# Editing a minibinder against Exo

The target was Exo from a Bacteroidota bacterium.

Target sequence: MIHNLTQRTSAWHQIRLGKVTGSRMKTIFSSNNLPLIYELIAEEISQSWDETYVSAAMQRGIDLEPLAREAYCYTTGREIHDFGFITSDELPYIGVSPDGATSDLTHAIEIKCPDTKNHVAYLATRQLPKEYQYQALTYFIAIPQLQSLDFVSYDPRFSIKALHILTITREEMQLPTHLPEILKFREKWLKYLRQICF

Starting binder sequence: SAAEKKRKKQRIYLRRAAGLSDSDDDDDDGVSPTLNKAQYKQMMKLLKRFLEENDANHPEIRNFAEGQERAINILYAAAQ

Here is the predicted structure of the unmutated complex.
Amino acid sequence: MIHNLTQRTSAWHQIRLGKVTGSRMKTIFSSNNLPLIYELIAEEISQSWDETYVSAAMQRGIDLEPLAREAYCYTTGREIHDFGFITSDELPYIGVSPDGATSDLTHAIEIKCPDTKNHVAYLATRQLPKEYQYQALTYFIAIPQLQSLDFVSYDPRFSIKALHILTITREEMQLPTHLPEILKFREKWLKYLRQICF
Amino acid sequence: SAAEKKRKKQRIYLRRAAGLSDSDDDDDDGVSPTLNKAQYKQMMKLLKRFLEENDANHPEIRNFAEGQERAINILYAAAQ
């Protein structure tokens, strides 16, 4: 389901409450996912979120995203649109806020604006941290028509090669192998919700 | 306090309607967390009665009942 909301607005924060998003997906598969269960219950029941500290690095990433998107579009020739927040119809507690996608939702982008040493590491290794695989998993769950996701590393301080693109396909994700653990997490979350609220 | 006792009773009523024990403690007995239609109807009736018997305009009463309603709706929807 597409929620056409401007990102980082109050309405956008509200719709995301209690959802497993890209940054949270990794924790589902960890040995201790109980802190995430508590956090999701707190958000769902209180309908509020705690203010989070935004570091200088996080703010830089937010400020650079429009430029990274523009550079991506010039490099690939793709037309990229905003979608706000997208939830899975099959797993409605899972959602993503794409940094952009094609109008038919067959391709999406996730923009990273790392510090320069990490950008150089991505260029050198042609690899991204393992946790980004969980972000990709979240995209493909939330957007069933999605065929590819481009991870975009952008660093204008490294002007010689400011843009780096790594593509992950739906087939590479092997989506069905991950579903059992996601369903197990949801069942655990429902049991804790019942225990705490009743 | 009197308000705390009323809320504790309400939790006991809802736990019974959901097929759980009367205990406030963690009671994971392997019972499915989802609610069927009969359980849902009974639990919503208990919430309506709780709000009728208490000051529904008081923030503590309203927030308590709204939180339980959200949980009931989620657990019912999960069975669908």

All structures and effects on binding here were computed, so they are plausible predictions rather than measurements.

1. With Gly67→Gln installed, the binder was predicted to be about equivalent to the starting design. Gly67, in helix 3, only grazed the target's Ile45, whereas glutamine lay against it. The binder's Arg15 gained a hydrogen bond to the backbone of target Phe198, but its Ala71 lost contact with target Leu193. These changes may have cancelled out, and the edit was not kept.

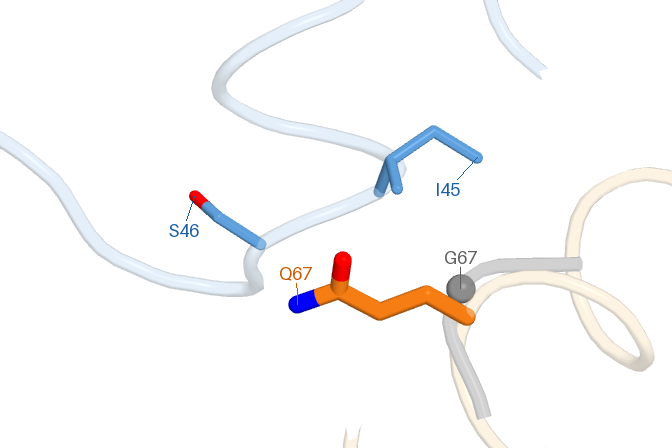
Gly67→Gln, with the old residue in gray, the new one in orange, and target Ile45 and Ser46 in blue. The close-ups each come from a single predicted structure, whose polar contacts are dashed; some don't hold up in repeat predictions, and the text doesn't count them.

2. With Pro33→Ala in place, the modelled binder appeared to underperform the starting design. This loop proline rested on the target's Glu187, Leu190 and Lys191, and alanine no longer reached Glu187. Removing the ring probably also loosened the loop, so proline stayed.

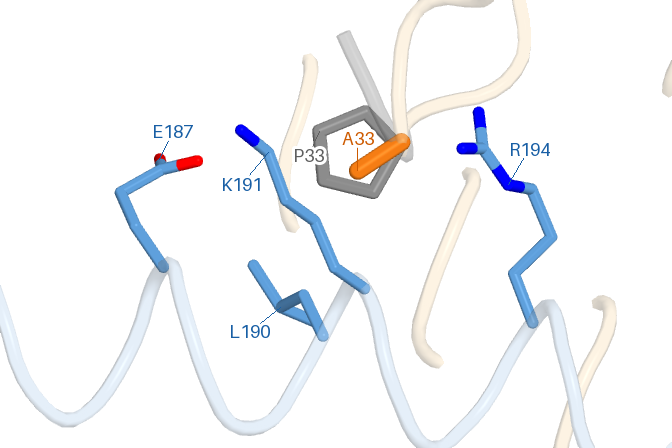
Pro33→Ala beside target Glu187, Leu190, Lys191 and Arg194.

3. The Ala71→Arg mutant was predicted to bind Exo far worse than the starting design. Ala71, in helix 3, nestled against the target's Leu193, Cys197 and Phe198. The mutant could not be placed reliably, so its contacts were unknown, but a long, charged side chain presumably did not fit this nonpolar spot. Alanine was retained.

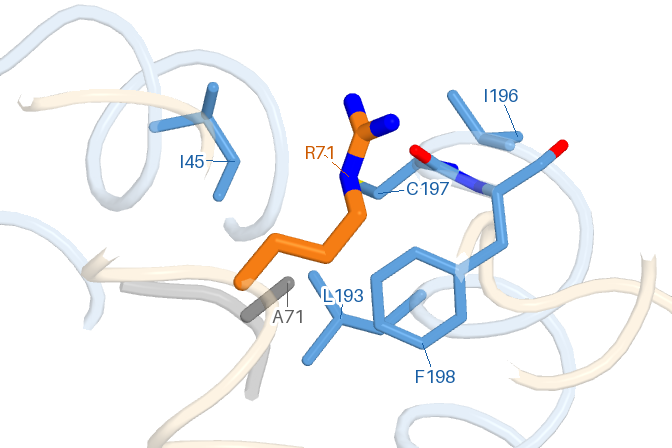
Ala71→Arg laid onto the earlier design's pose, with target Ile45, Leu193, Ile196, Cys197 and Phe198.

4. With Pro33→Arg installed, the binder was expected to prove far inferior to the starting design. Arginine kept the contact with target Lys191 but gave up Glu187 and Leu190. It also brought a positive charge close to the target's Lys191 and Arg194, so repulsion likely added to the cost of losing proline. The edit was dropped.

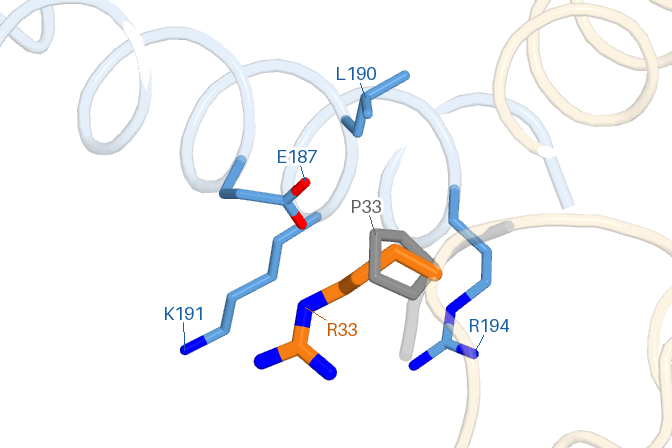
Pro33→Arg with target Glu187, Leu190, Lys191 and Arg194.

5. With Asp24→Pro in place, the binder appeared in the prediction to outbind the starting design. The loop aspartate had no persistent contact with the target, and proline only brushed the target's Gln195, too little to explain the gain. Proline may instead have stiffened the loop in a useful shape. This became the best design so far.

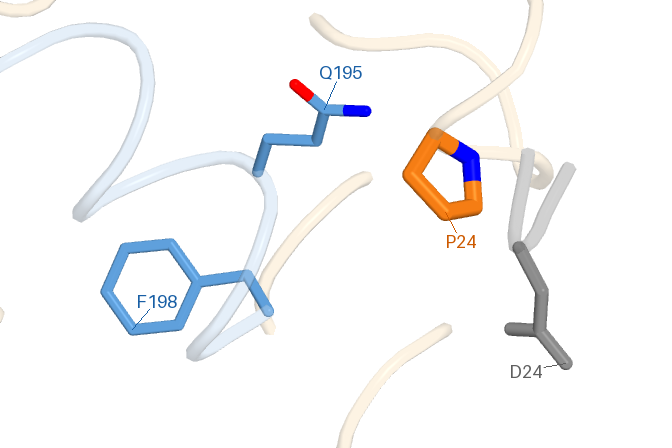
Asp24→Pro near target Gln195 and Phe198, with the old binder laid onto the new pose.

6. The Arg11→Phe mutant was computed to be a worse binder than the best design so far. Arg11, in helix 1, leaned on the target's Phe198, but the new ring found no lasting partner, and binder Ala71 lost touch with target Leu193. Placing one aromatic residue near another did not ensure stacking, and arginine stayed.

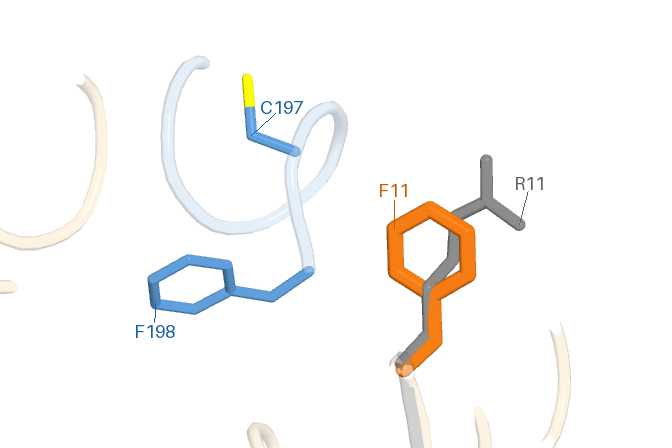
Arg11→Phe beside target Cys197 and Phe198.

7. With Asp27→Ile installed, the binder was predicted to be superior to the best design so far. The loop aspartate had skimmed the target's Arg194 and Gln195. Isoleucine settled against target Lys191, Tyr192 and Gln195 and made a backbone hydrogen bond to Arg194. Binder Pro24 gained a backbone hydrogen bond to target Gln195, and binder Arg11 bonded to the target backbone at Gln195 and Phe198, although binder Leu75 lost target Leu193. The branched side chain probably anchored the loop on the nonpolar parts of its neighbours. The edit was carried forward with Pro24.

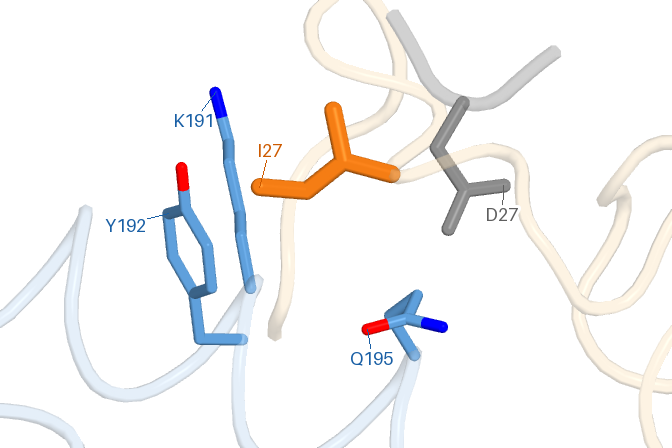
Asp27→Ile with target Lys191, Tyr192 and Gln195, the old binder laid onto the new pose.

8. With Arg11→Asp in place, the modelled binder appeared to match the best design so far. Aspartate still touched target Phe198 but lost arginine's hydrogen bonds to the backbone of Gln195 and Phe198. Neither those bonds nor the positive charge therefore seemed essential. The edit was not adopted.

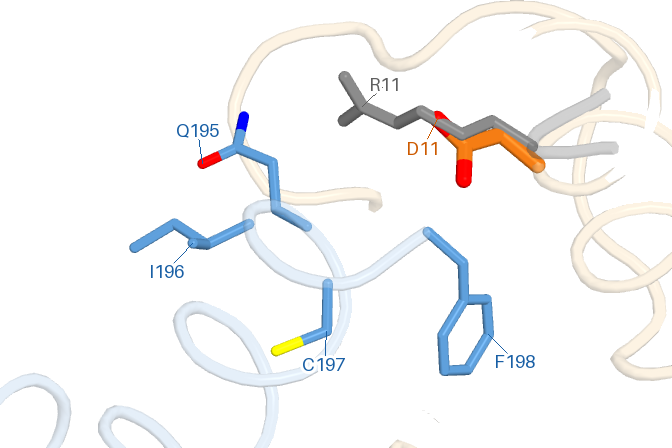
Arg11→Asp with target Gln195, Ile196, Cys197 and Phe198.

9. The Arg11→Lys mutant was predicted to bind about as well as the best design so far. Lysine stayed against target Phe198 and hydrogen-bonded to the backbone of Ile196 in place of arginine's partners, while binder Leu75 regained target Leu193. This looked like an even exchange, and arginine remained.

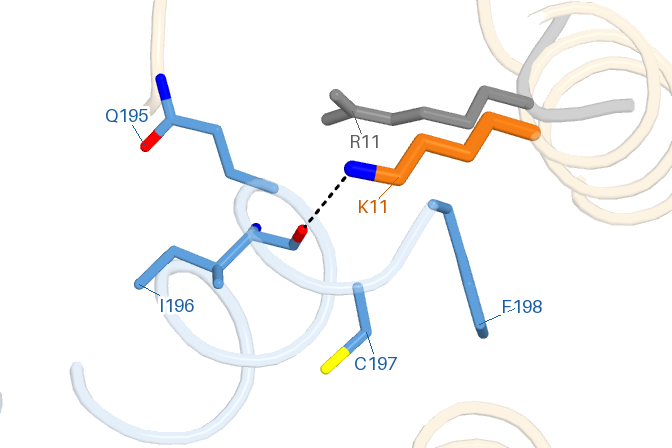
Arg11→Lys with target Gln195, Ile196, Cys197 and Phe198.

10. With Arg70→Leu installed, the binder was expected to prove far inferior to the best design so far. Arg70, in helix 3, hydrogen-bonded to the backbone of target Glu44 and lay along Ile45 and Gln47. Leucine, shorter and with no donor in its side chain, kept only Ile45. The binder's loop suffered too: Pro24 and Ile27 lost their backbone hydrogen bonds, and Ile27 left target Lys191. The edit was discarded.

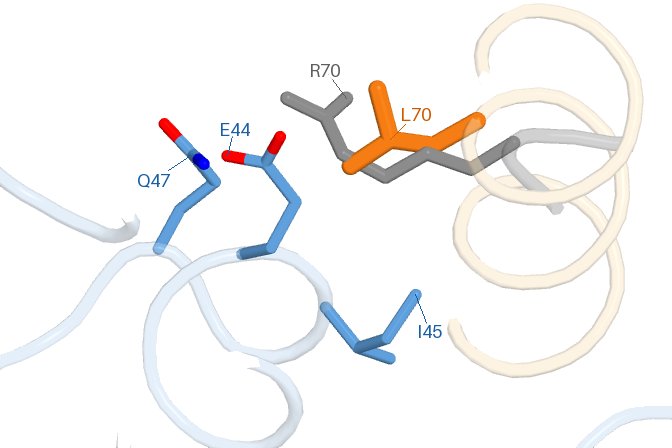
Arg70→Leu beside target Glu44, Ile45 and Gln47.

11. With Arg70→Asn in place, the binder appeared in the model to underperform the best design so far. Asparagine was polar but apparently too short, making only glancing contact with target Glu44 and Ile45. Binder Asp29 gained a salt bridge to target Arg194, but binder Arg11 and Ile27 lost their hydrogen bonds to the target. Arg70 was kept.

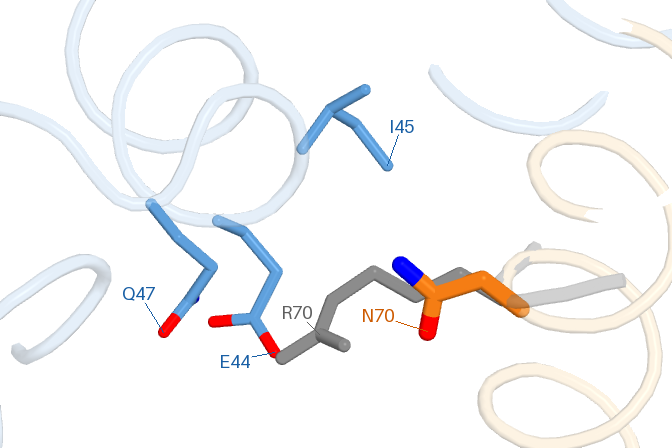
Arg70→Asn beside target Glu44, Ile45 and Gln47.

12. The Leu14→Met mutant was computed to be about as good a binder as the best design so far. Either hydrophobic side chain reached from helix 1 to target Phe198, which binder Gln68 now also touched. The binder's loop traded backbone hydrogen bonds at Ile27, Asp28 and Asp29 for a salt bridge from Asp29 to target Arg194. With no net gain, leucine stayed.

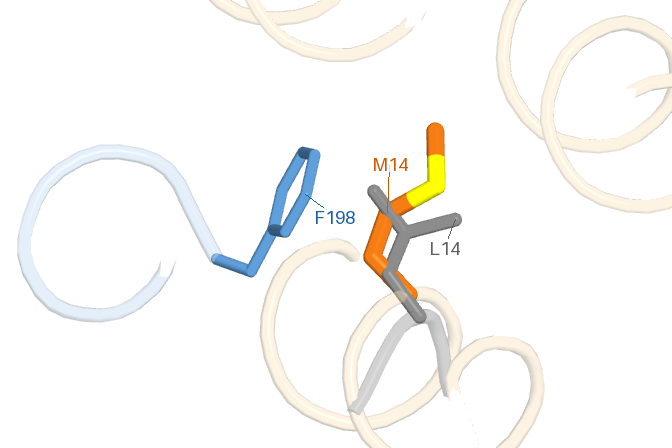
Leu14→Met next to target Phe198.

13. With Pro33→Gln installed, the binder was predicted to be far weaker than the best design so far. Glutamine held target Leu190 and Lys191 but lost Glu187, and binder Arg11 and Ile27 lost their hydrogen bonds to the target. New contacts elsewhere with target Leu193 and Phe198 did not compensate. Since glutamine is neutral, repulsion alone could not explain this position's sensitivity, and proline's shape probably mattered. Proline was retained.

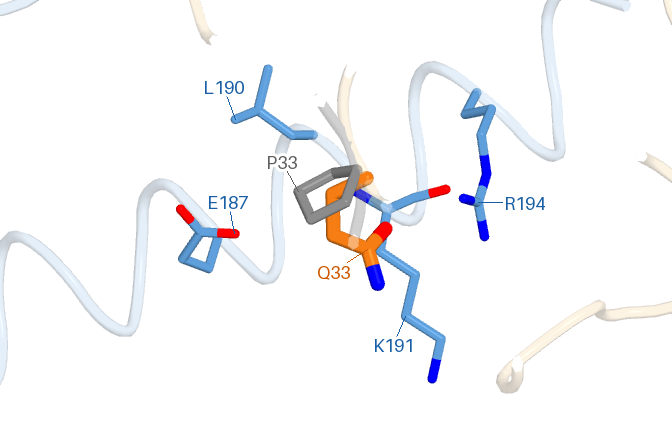
Pro33→Gln with target Glu187, Leu190, Lys191 and Arg194.

14. With Leu20→Tyr in place, the modelled binder appeared to match the best design so far. Both loop residues rested on target Arg194. Binder Asp28 and Asp29 gained salt bridges to target Lys191 and Arg194 respectively, and binder Pro33 reached Arg194. Hydrogen bonds lost from binder Arg11 and the Asp28 backbone perhaps offset this, and the edit was left out.

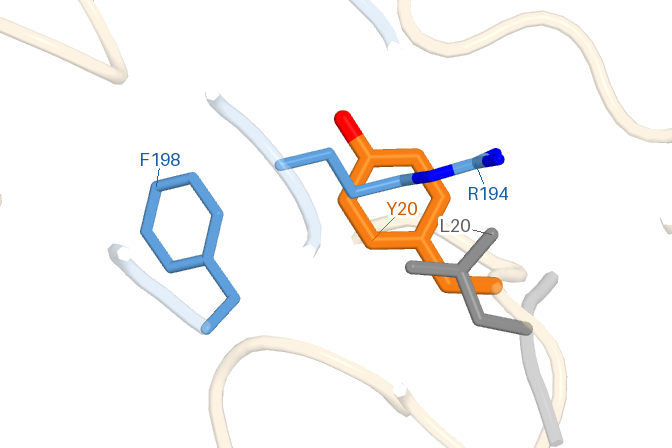
Leu20→Tyr near target Arg194 and Phe198.

15. The Leu75→Ile mutant was predicted to bind far worse than the best design so far. Leu75, in helix 3, fitted against target Leu190, Arg194 and Phe198, and isoleucine exchanged Leu190 for Leu193. That shift hardly explained so large a loss, though branching closer to the backbone may have disturbed the helix or its fit. Leucine stayed.

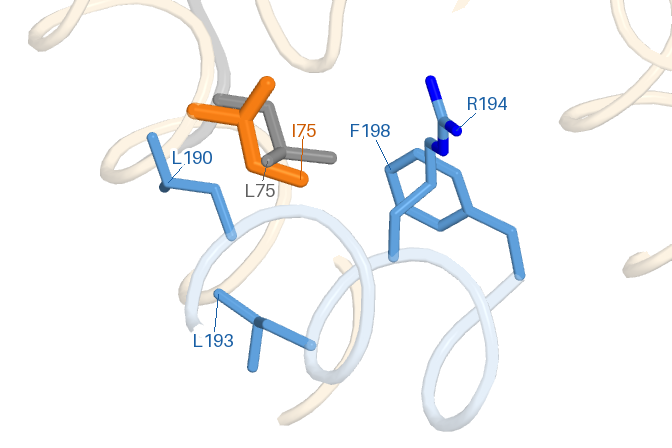
Leu75→Ile among target Leu190, Leu193, Arg194 and Phe198.

16. With Arg11→Met installed, the binder was expected to prove inferior to the best design so far. Methionine touched target Cys197 and Phe198 but lacked arginine's hydrogen bonds. Binder Leu75 regained target Leu193, yet the binder's Ile27 and Asp29 lost backbone hydrogen bonds, and its Pro33 left target Glu187. Since aspartate and lysine were tolerated and phenylalanine was not, position 11 seemed to prefer a charge of either sign. The edit was dropped.

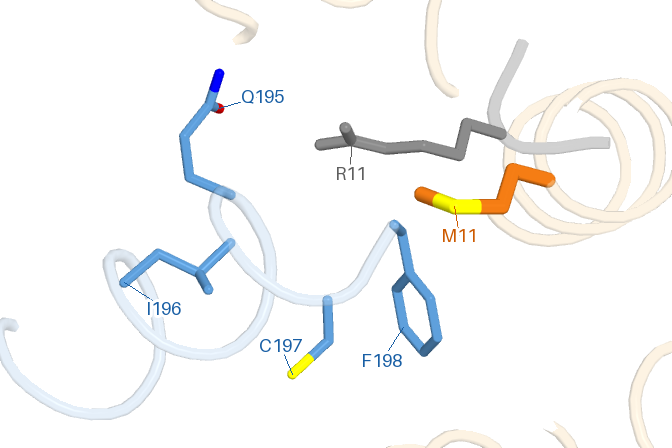
Arg11→Met with target Gln195, Ile196, Cys197 and Phe198.

The best design overall carried Asp24→Pro/Asp27→Ile. It was predicted to bind far better than the starting design, with a confidently modelled interface.

Final sequence: SAAEKKRKKQRIYLRRAAGLSDSPDDIDDGVSPTLNKAQYKQMMKLLKRFLEENDANHPEIRNFAEGQERAINILYAAAQ

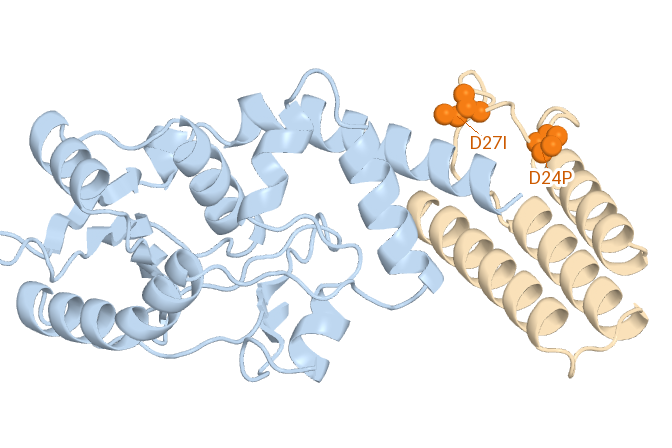
The final complex, with the target in pale blue, the binder in pale orange, and the Asp24→Pro/Asp27→Ile side chains as orange spheres.

The predictions favored a binder that enclosed the target's last helix and terminal Phe198. Binder helix 3 supplied a nonpolar face of Ala71, Ile72, Ile74, Leu75 and Ala78, with small alanine preferred at 71 and leucine's shape at 75. Position 70 called for arginine's reach and hydrogen bonding toward target Glu44. Around target Phe198, the binder was more tolerant, accepting leucine or methionine at 14 and either charge at 11.

In the binder's loop, the predictions favored proline at 24 and 33 and hydrophobic isoleucine at 27, along with backbone hydrogen bonds to target Lys191, Arg194 and Gln195. They argued against replacing Pro33, shortening Arg70, or placing a bulky charged residue at 71, isoleucine at 75 or a hydrophobic side chain at 11.